# Substitutions along a minibinder's interface with a FlgN family protein

The surface this binder covers is mostly helical, with exposed leucines, isoleucines and valines set among charged side chains and a stretch near the C-terminus at one edge. It belongs to a FlgN family protein from Methylococcaceae, and the binder is an 82-residue, three-helix miniprotein.

Target sequence: MTIIENTCPITARLILNGLYLTQQLHDQLNLEAEALKSMQHAESIINIVASKKHLVGQLEQFNTQLSQLLATEKLANNQQDIEEYFQRAETAGLAVSEMADNWAQMRLLWTKCRSLNEQNGASIELLKRHVDRSLHILKGKPQSANTYGPDGSSKSEPFTRSLISV

Starting binder: DDDDDDGDESELQKNLRNVKRYSYSDKELEAIKILVKIQKAIEELKAIIENSDDDDEDKEELRELLETLYEMYEEAASVLNQ

In silico complex, binder last:
């Protein structure tokens, strides 16, 4: 049994998993875009960012494993050499159509993820500028209002100070 | 992005780098965290105002602060929809 006959089933399963991870990243980027538009639950954006970072880490693992499989054929991890891997597997009589379709679908999702990420990033930059301006306005407000405890007692510092301490 | 000079870098790594570039700096996440604090402060302030006496002289000042916080949050949301 040739090397490619041994690795091809593993590569097919790896590409399917990569597609699944990329779909999850795309879903998170869409949820982020929706959360930025509504802003009803700003805390959800923090959770989405954490989920995206986790998925990026898993995709980096996927990418390393794919590079290792391509290296068994002395191929690099790029589109041309991935197509060469598929061609060698097909020449060896292995079924490649599903693996190639999954790879093509994953590439389409990467384009969508890039576009969403650029859009969401631009939205966050606009939001940051607005928040910075709003904090300057809030710092100019009178400091007579104090924070209160549950029993109605006043605390020692103005209410607005807790917002600025972020 | 066609101008990278490596040729060996995977297409996935290019996309992951783009996600990381637009993923948020600590300062950008601070903006979101400030908005979360404003949202929580609006809730707290509503409760304080609802439980205060009608004769409380600070009540009108608290309402003005509540309106300011509400406007800050609503303007942030509207910036992203325009």
């Amino acid at each position: 049994m040739t090397i490619i006959e041994n690795t091809c089933p593993i590569t097919a399963r790896l590409i399917l998993n990569g597609l699944y991870l990329t779909q999850q990243l795309h879903d998170q980027l869409n949820l982020e875009a929706e959360a930025l538009k509504s802003m009803q639950h700003a805390e959800s954006i923090i959770n989405i960012v954490a989920s995206k970072k986790h998925l990026v880490g898993q995709l980096e693992q996927f990418n390393t494993q794919l590079s290792q499989l391509l290296a068994t054929e002395k191929l690099a991890n790029n589109q041309q050499d991935i197509e060469e891997y598929f061609q060698r597997a097909e020449t060896a009589g292995l079924a490649v159509s599903e693996m190639a379709d999954n790879w093509a679908q994953m590439r389409l999702l990467w384009t969508k993820c890039r576009s969403l990420n650029e859009q969401n990033g631009a939205s966050i930059e606009l939001l940051k500028r607005h928040v910075d301006r709003s904090l300057h306005i809030l710092k100019g407000k009178p400091q007579s209002a104090n924070t209160y405890g549950p029993d109605g007692s006043s605390k020692s510092e103005p209410f607005t100070r807790s917002l600025i301490s972020v | 992005d066609d101008d990278d000079d490596d040729g060996d870098e995977s297409e996935l790594q290019k996309n992951l780098r783009n996600v990381k570039r637009y993923s948020y700096s600590d300062k950008e996440l601070e903006a979101i965290k400030i908005l979360v604090k404003i949202q929580k402060a609006i809730e707290e302030l509503k409760a304080i105002i609802e439980n205060s006496d009608d004769d409380d002289e600070d009540k009108e000042e608290l309402r003005e602060l509540l309106e300011t916080l509400y406007e800050m949050y609503e303007e942030a949301a509207s910036v992203l929809n325009q």

All structures and binding outcomes here come from predictions of the interface, and none was tested experimentally. Each round made substitutions in the binder and compared the result with the parent, the best design up to that point.

## The first helix and its flanking loops

Round 1 put tyrosine in place of Leu16, which lay against the target's Val56, Leu59 and Glu60, and phenylalanine in place of Tyr24, which touched its Val49 and Ile124. Predicted binding was essentially unchanged, and the parent stayed. In a shifted pose, Tyr16 hydrogen-bonded to the backbone of Leu59, while Phe24 met the target's Leu36, Ile45, Ile124 and Lys128. The new contacts may simply have offset those lost.

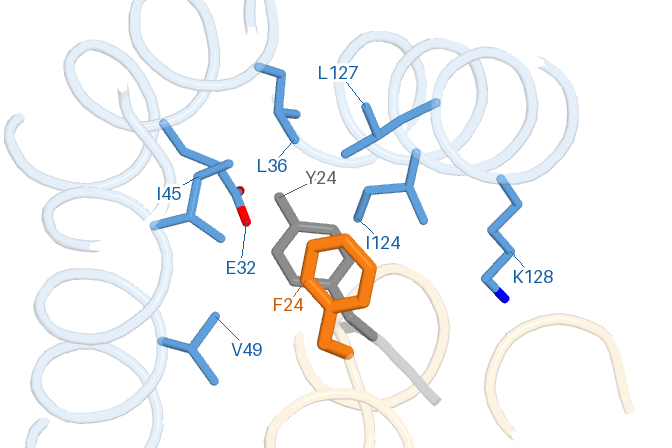
Phenylalanine in place of Tyr24 near target Leu36, Ile45 and Ile124, with the old side chain gray, the new one orange and target residues blue. Only one of the repeated predictions is pictured each time, with dashes for its possible hydrogen bonds; a bond that most other predictions lack is treated as absent in the text.

Round 2 tried threonine in place of Ser10, which hydrogen-bonded to the target's Asn63, and isoleucine in place of Leu12, which sat against its Phe62, Asn63 and Trp110. The variant matched the parent in silico and was not kept. Threonine preserved the hydroxyl and its bond, and isoleucine held the same partners while adding target Trp103, as might be expected of such conservative changes.

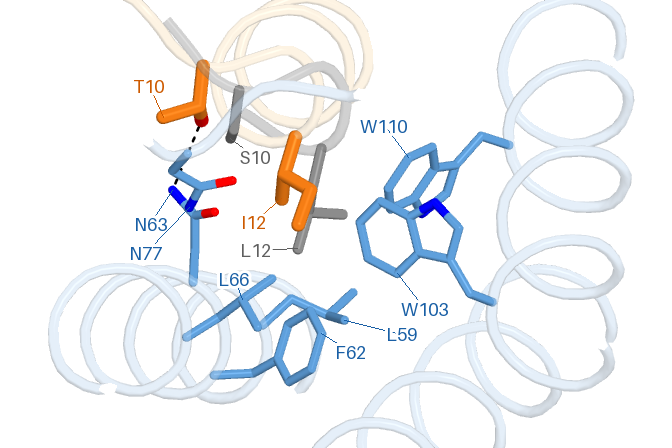
Threonine in place of Ser10 and isoleucine in place of Leu12, beside target Phe62, Asn63 and Trp110.

## The second and third helices

Round 3 combined valine in place of Lys37, which only grazed the target's C-terminal residues, with tyrosine in place of Glu61, a hydrogen-bond partner of target Ser144. Predicted binding was weaker, and the pair was discarded. The variant could not be placed reliably on the target, so there were no contacts to explain the loss.

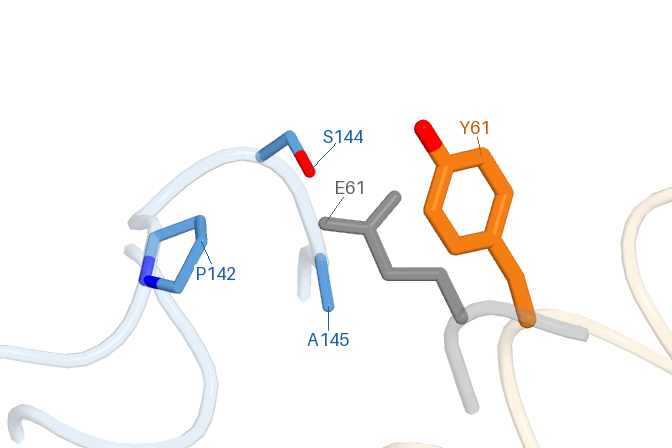
Tyrosine in place of Glu61, laid onto the parent's pose near target Pro142, Ser144 and Ala145.

In round 4 came aspartate in place of Glu30, which brushed target Val166, and phenylalanine in place of Asn81, which hydrogen-bonded to the backbone of target Lys37. Predicted binding held level, so the parent remained. The binder shifted, leaving Asp30 without a consistent partner and Phe81 against the target's Lys128, Val131 and Asp132. The new packing may have compensated for the lost bond.

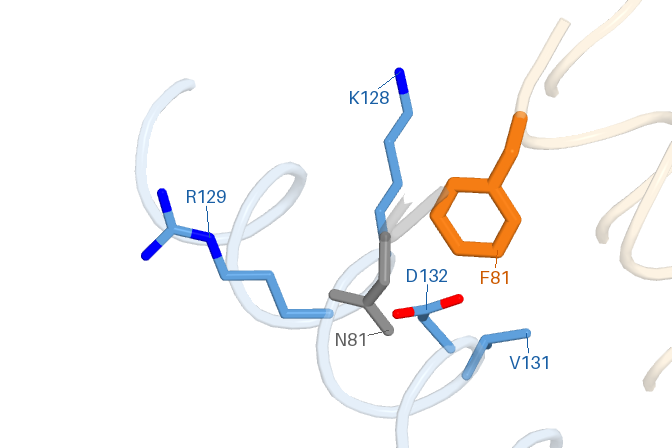
Phenylalanine in place of Asn81 near target Lys128, Val131 and Asp132, with the old binder laid onto the new pose.

Round 5 introduced arginine in place of Lys33, which hardly reached target Ile46, and valine in place of Leu80, which contacted the target's Leu36, Met39, Ser123 and Leu127. This design outperformed the parent in silico and replaced it. Arg33 now rested on Ile46, Val80 kept Ser123 and Leu127, and the second helix made further contacts with target Lys128, Phe159 and Leu163. A smaller residue at 80 may have let the helices seat better, but arginine's longer reach could equally be responsible.

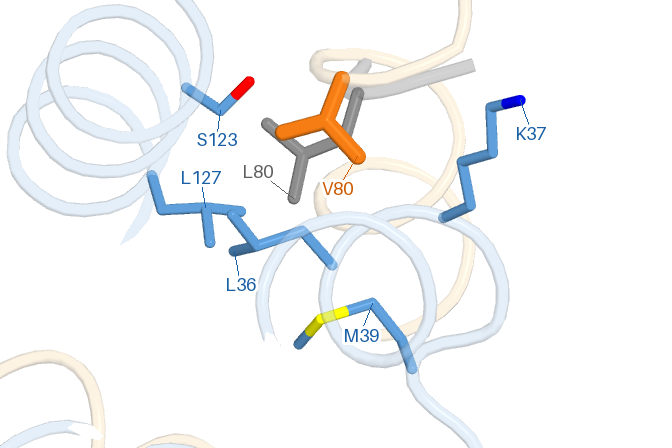
Valine in place of Leu80, among target Leu36, Met39, Ser123 and Leu127.

Round 6 placed asparagine in place of Leu35, which packed against target Leu127 and Val131, and arginine in place of Leu65, which lay on target Ser156, Phe159 and Thr160. Predicted binding was far weaker, and both were dropped. The pose moved: Asn35 kept its neighbours and bonded to the backbone of target Met39, while Arg65 turned up beside target Ile137 and Gly140. Polar groups probably suited these greasy patches poorly, though the blame cannot be divided.

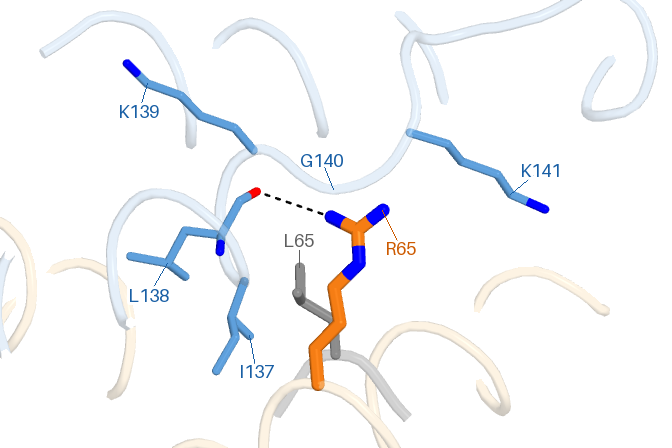
Arginine in place of Leu65 near target Ile137, Leu138 and Gly140, with the old binder laid onto the new pose.

Round 7 paired serine in place of Lys37, by then resting on target Leu163, with phenylalanine in place of Leu69, which skimmed the same residue. The variant underperformed in silico and was set aside. Ser37 had no lasting contact, Phe69 only brushed target Leu138 and Leu163, and the shifted second helix lost some of its packing. Serine may have been too short, or the ring too bulky.

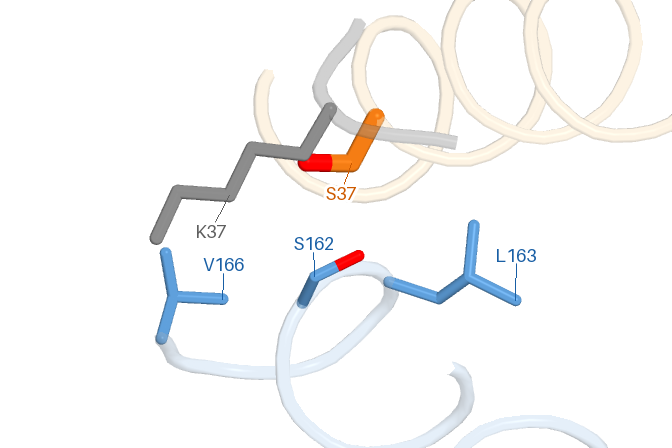
Serine in place of Lys37, near target Ser162, Leu163 and Val166.

Round 8 tested only isoleucine in place of Met72, which touched target Ser134 and made a backbone hydrogen bond with target His130. The substitution was predicted to strengthen binding and was carried forward. Ile72 kept those contacts and added target Leu138, although the binder's Glu61 lost hydrogen bonds elsewhere. A branched, less flexible side chain plausibly fitted this part of the target's helix more snugly.

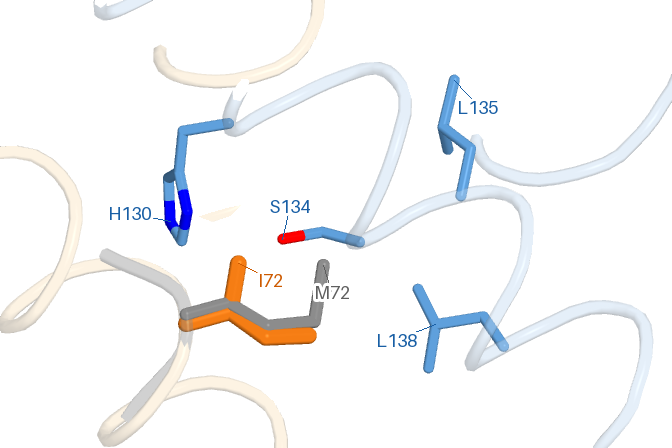
Isoleucine in place of Met72, against target His130, Ser134 and Leu138.

## The N-terminal end and the central contacts

Round 9 put alanine in place of Leu12, trimming the side chain that met target Phe62, Asn63 and Trp110. This made no appreciable difference to predicted binding, and the parent was retained. Ala12 was left just grazing Asn63, which suggests that the leucine's packing had contributed little.

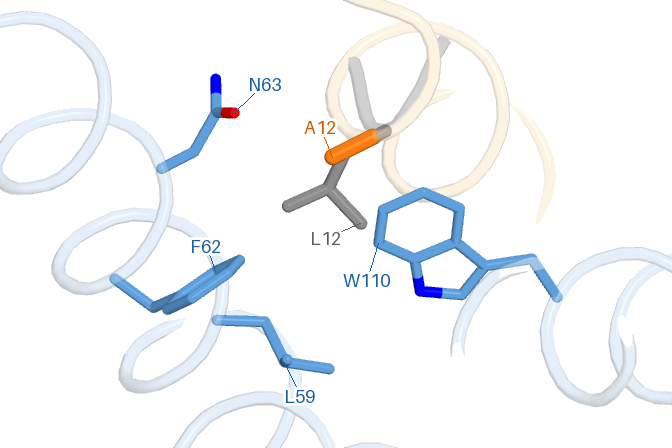
Alanine in place of Leu12, near target Phe62, Asn63 and Trp110.

Round 10 brought methionine in place of Ser10, the hydrogen-bond partner of target Asn63, and glutamine in place of Ala76, which lightly touched target Leu127 and His130. The design underperformed badly in silico and went no further. Met10 packed against Asn63 without the bond. Gln76 reached the backbone of target Leu36, while the binder's Asn81 lost its bond to target Lys37. Either the missing hydroxyl or crowding at 76 could have been the cause.

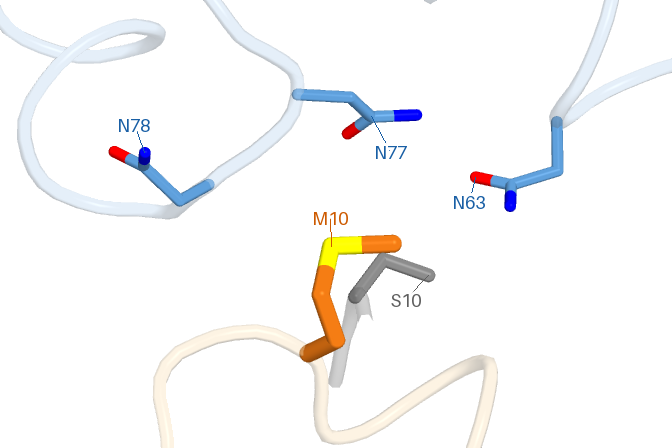
Methionine in place of Ser10, beside target Asn63 and Asn77.

Round 11 used valine in place of Ala31, next to target Lys128, and phenylalanine in place of Lys37, on target Leu163. Predicted binding was comparable to the parent's, and neither was adopted. Val31 added target Leu127 and Phe37 added target Ser162. A ring could apparently stand in for the lysine's hydrocarbon stem, though the extra contact brought no net gain.

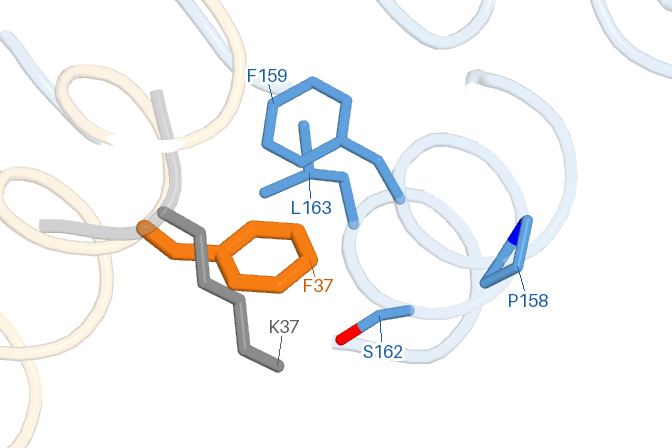
Phenylalanine in place of Lys37, near target Phe159, Ser162 and Leu163.

Round 12 joined arginine in place of Leu69, in slight contact with target Phe159 and Leu163, to aspartate in place of Glu75, which leaned on target His130. Together they were predicted to weaken binding greatly, and the parent stood. Neither new residue held a contact, and the pose changed. A charge at 69 may have upset the nonpolar packing around it, although aspartate's part cannot be excluded.

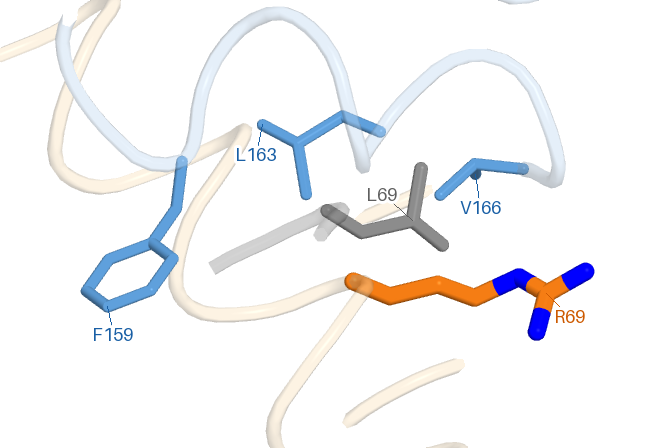
Arginine in place of Leu69, near target Phe159, Leu163 and Val166.

In round 13 the substitutions were alanine in place of Val19, which contacted target Val56 and Asn117, and lysine in place of Ala76, close to target Leu127 and His130. Predicted binding was much weaker, so the pair was abandoned. Ala19 scarcely reached its old partners, Lys76 found none, and the displaced binder lost the salt bridge from its Glu11 to target Arg107. With round 10, this hinted that position 76 had little room for a long polar side chain, but neither round changed it alone.

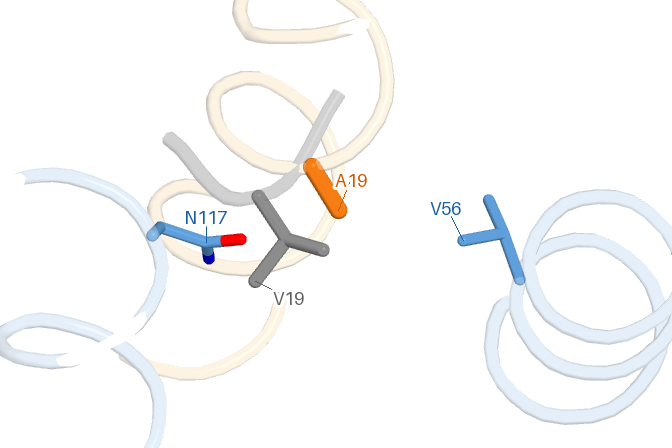
Alanine in place of Val19, near target Val56 and Asn117.

Round 14 made a single substitution, glutamine in place of Val80, which nestled against target Leu36, Ser123 and Leu127. It fell far below the parent in silico and was rejected. Gln80 left Ser123 and Leu127 to hydrogen-bond with the backbone of Leu36, and the binder's Asn81 again lost its bond. Since both leucine and valine had packed against Leu127, the site appeared to need a nonpolar side chain more than a new hydrogen bond.

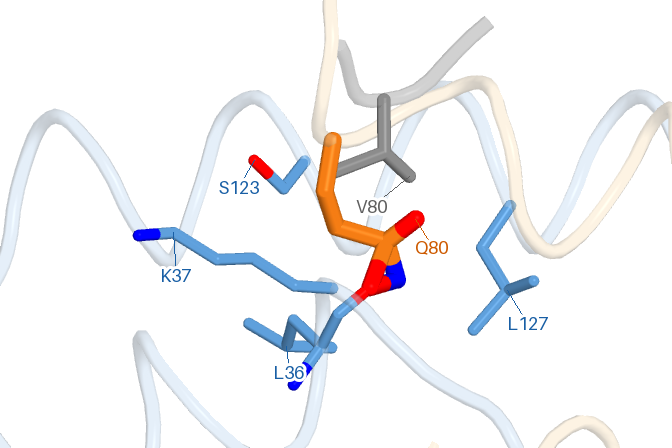
Glutamine in place of Val80, among target Leu36, Lys37, Ser123 and Leu127.

## The rim and the loop after the first helix

Round 15 tried asparagine in place of Asp58, which by then had no regular target partner, and threonine in place of Glu75, on target His130. Predicted binding stayed about the same, as did the parent. Asn58 remained free and Thr75 still touched His130, so neither negative charge seemed essential.

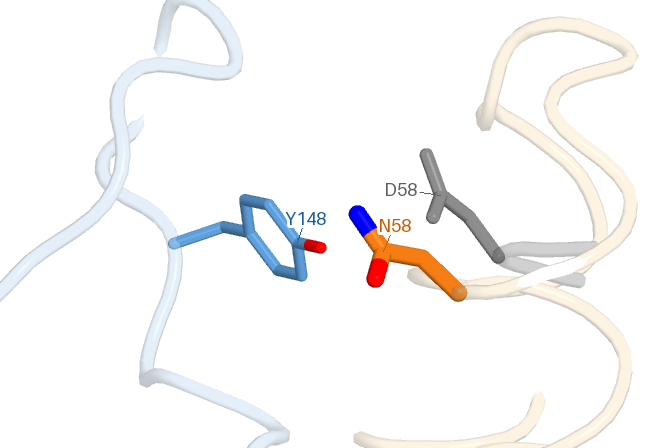
Asparagine in place of Asp58 near target Tyr148, with the old binder laid onto the new pose.

Round 16 introduced methionine in place of Ser23, a loop residue with no persistent contact, and aspartate in place of Ala41, which touched target Phe159. Predicted binding was stronger, and this became the parent. Met23 lay across the target's Lys52, Lys53 and Val56, where lysine stems offer nonpolar surface. Asp41 kept Phe159 and hydrogen-bonded to target Tyr148. Both extended the interface, so either could account for the gain.

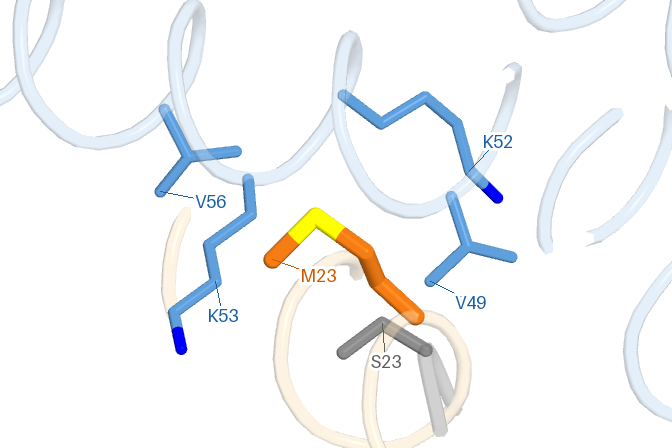
Methionine in place of Ser23, near target Lys52, Lys53 and Val56.

Round 17 combined alanine in place of Leu12, still against target Phe62, Asn63 and Trp110, with proline in place of Tyr24, which no longer held a stable contact. The design outperformed the parent in silico, and both were kept. Ala12 retained only Asn63, while Pro24 settled on target Val49 and Ile124. Because alanine alone had been neutral in an earlier parent, proline was the likelier contributor, perhaps by stiffening the loop while supplying a compact nonpolar ring.

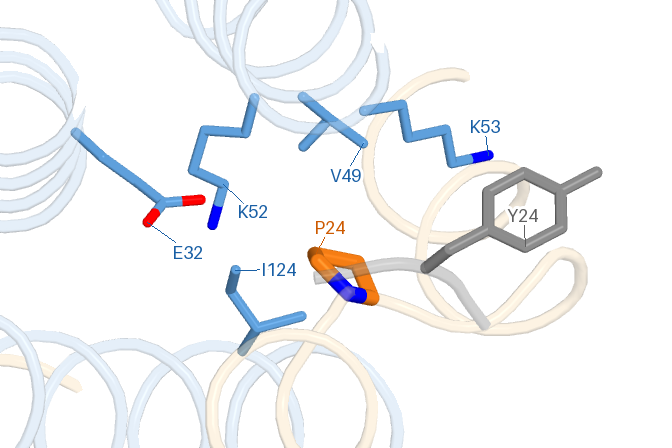
Proline in place of Tyr24, near target Val49 and Ile124.

## What the target wants

The round 17 design was the best overall, with a confidently modelled interface and far stronger predicted binding than the starting binder. It carried Ala12, Met23, Pro24, Arg33, Asp41, Ile72 and Val80.

Final binder: DDDDDDGDESEAQKNLRNVKRYMPSDKELEAIRILVKIQKDIEELKAIIENSDDDDEDKEELRELLETLYEIYEEAASVVNQ

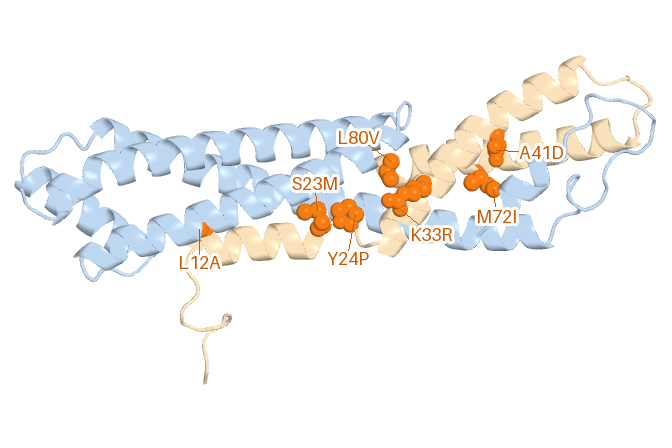
The final complex, with the target pale blue, the binder pale orange and side chains that differ from the start as orange spheres.

The predictions favored compact nonpolar side chains along the target helix bearing Leu127, Val131 and Leu138. The clearest evidence, from single substitutions, was for isoleucine over methionine at binder position 72 and valine over glutamine at 80. Paired substitutions also supported keeping leucine at 35, 65 and 69, valine at 19 and alanine at 76. Designs with polar or charged residues at 35, 65, 69, 76 or 80 fared much worse in silico, even when they formed new hydrogen bonds.

Around that core, the models favored Met23 on the target's lysine stems, Pro24 on its Val49 and Ile124, Arg33 on its Ile46 and Asp41 by its Phe159, though none was tested alone and the bond from Asp41 to target Tyr148 did not persist. A hydroxyl at binder position 10 and a sizeable side chain at 37 looked prudent to keep, while position 12 tolerated a much smaller residue.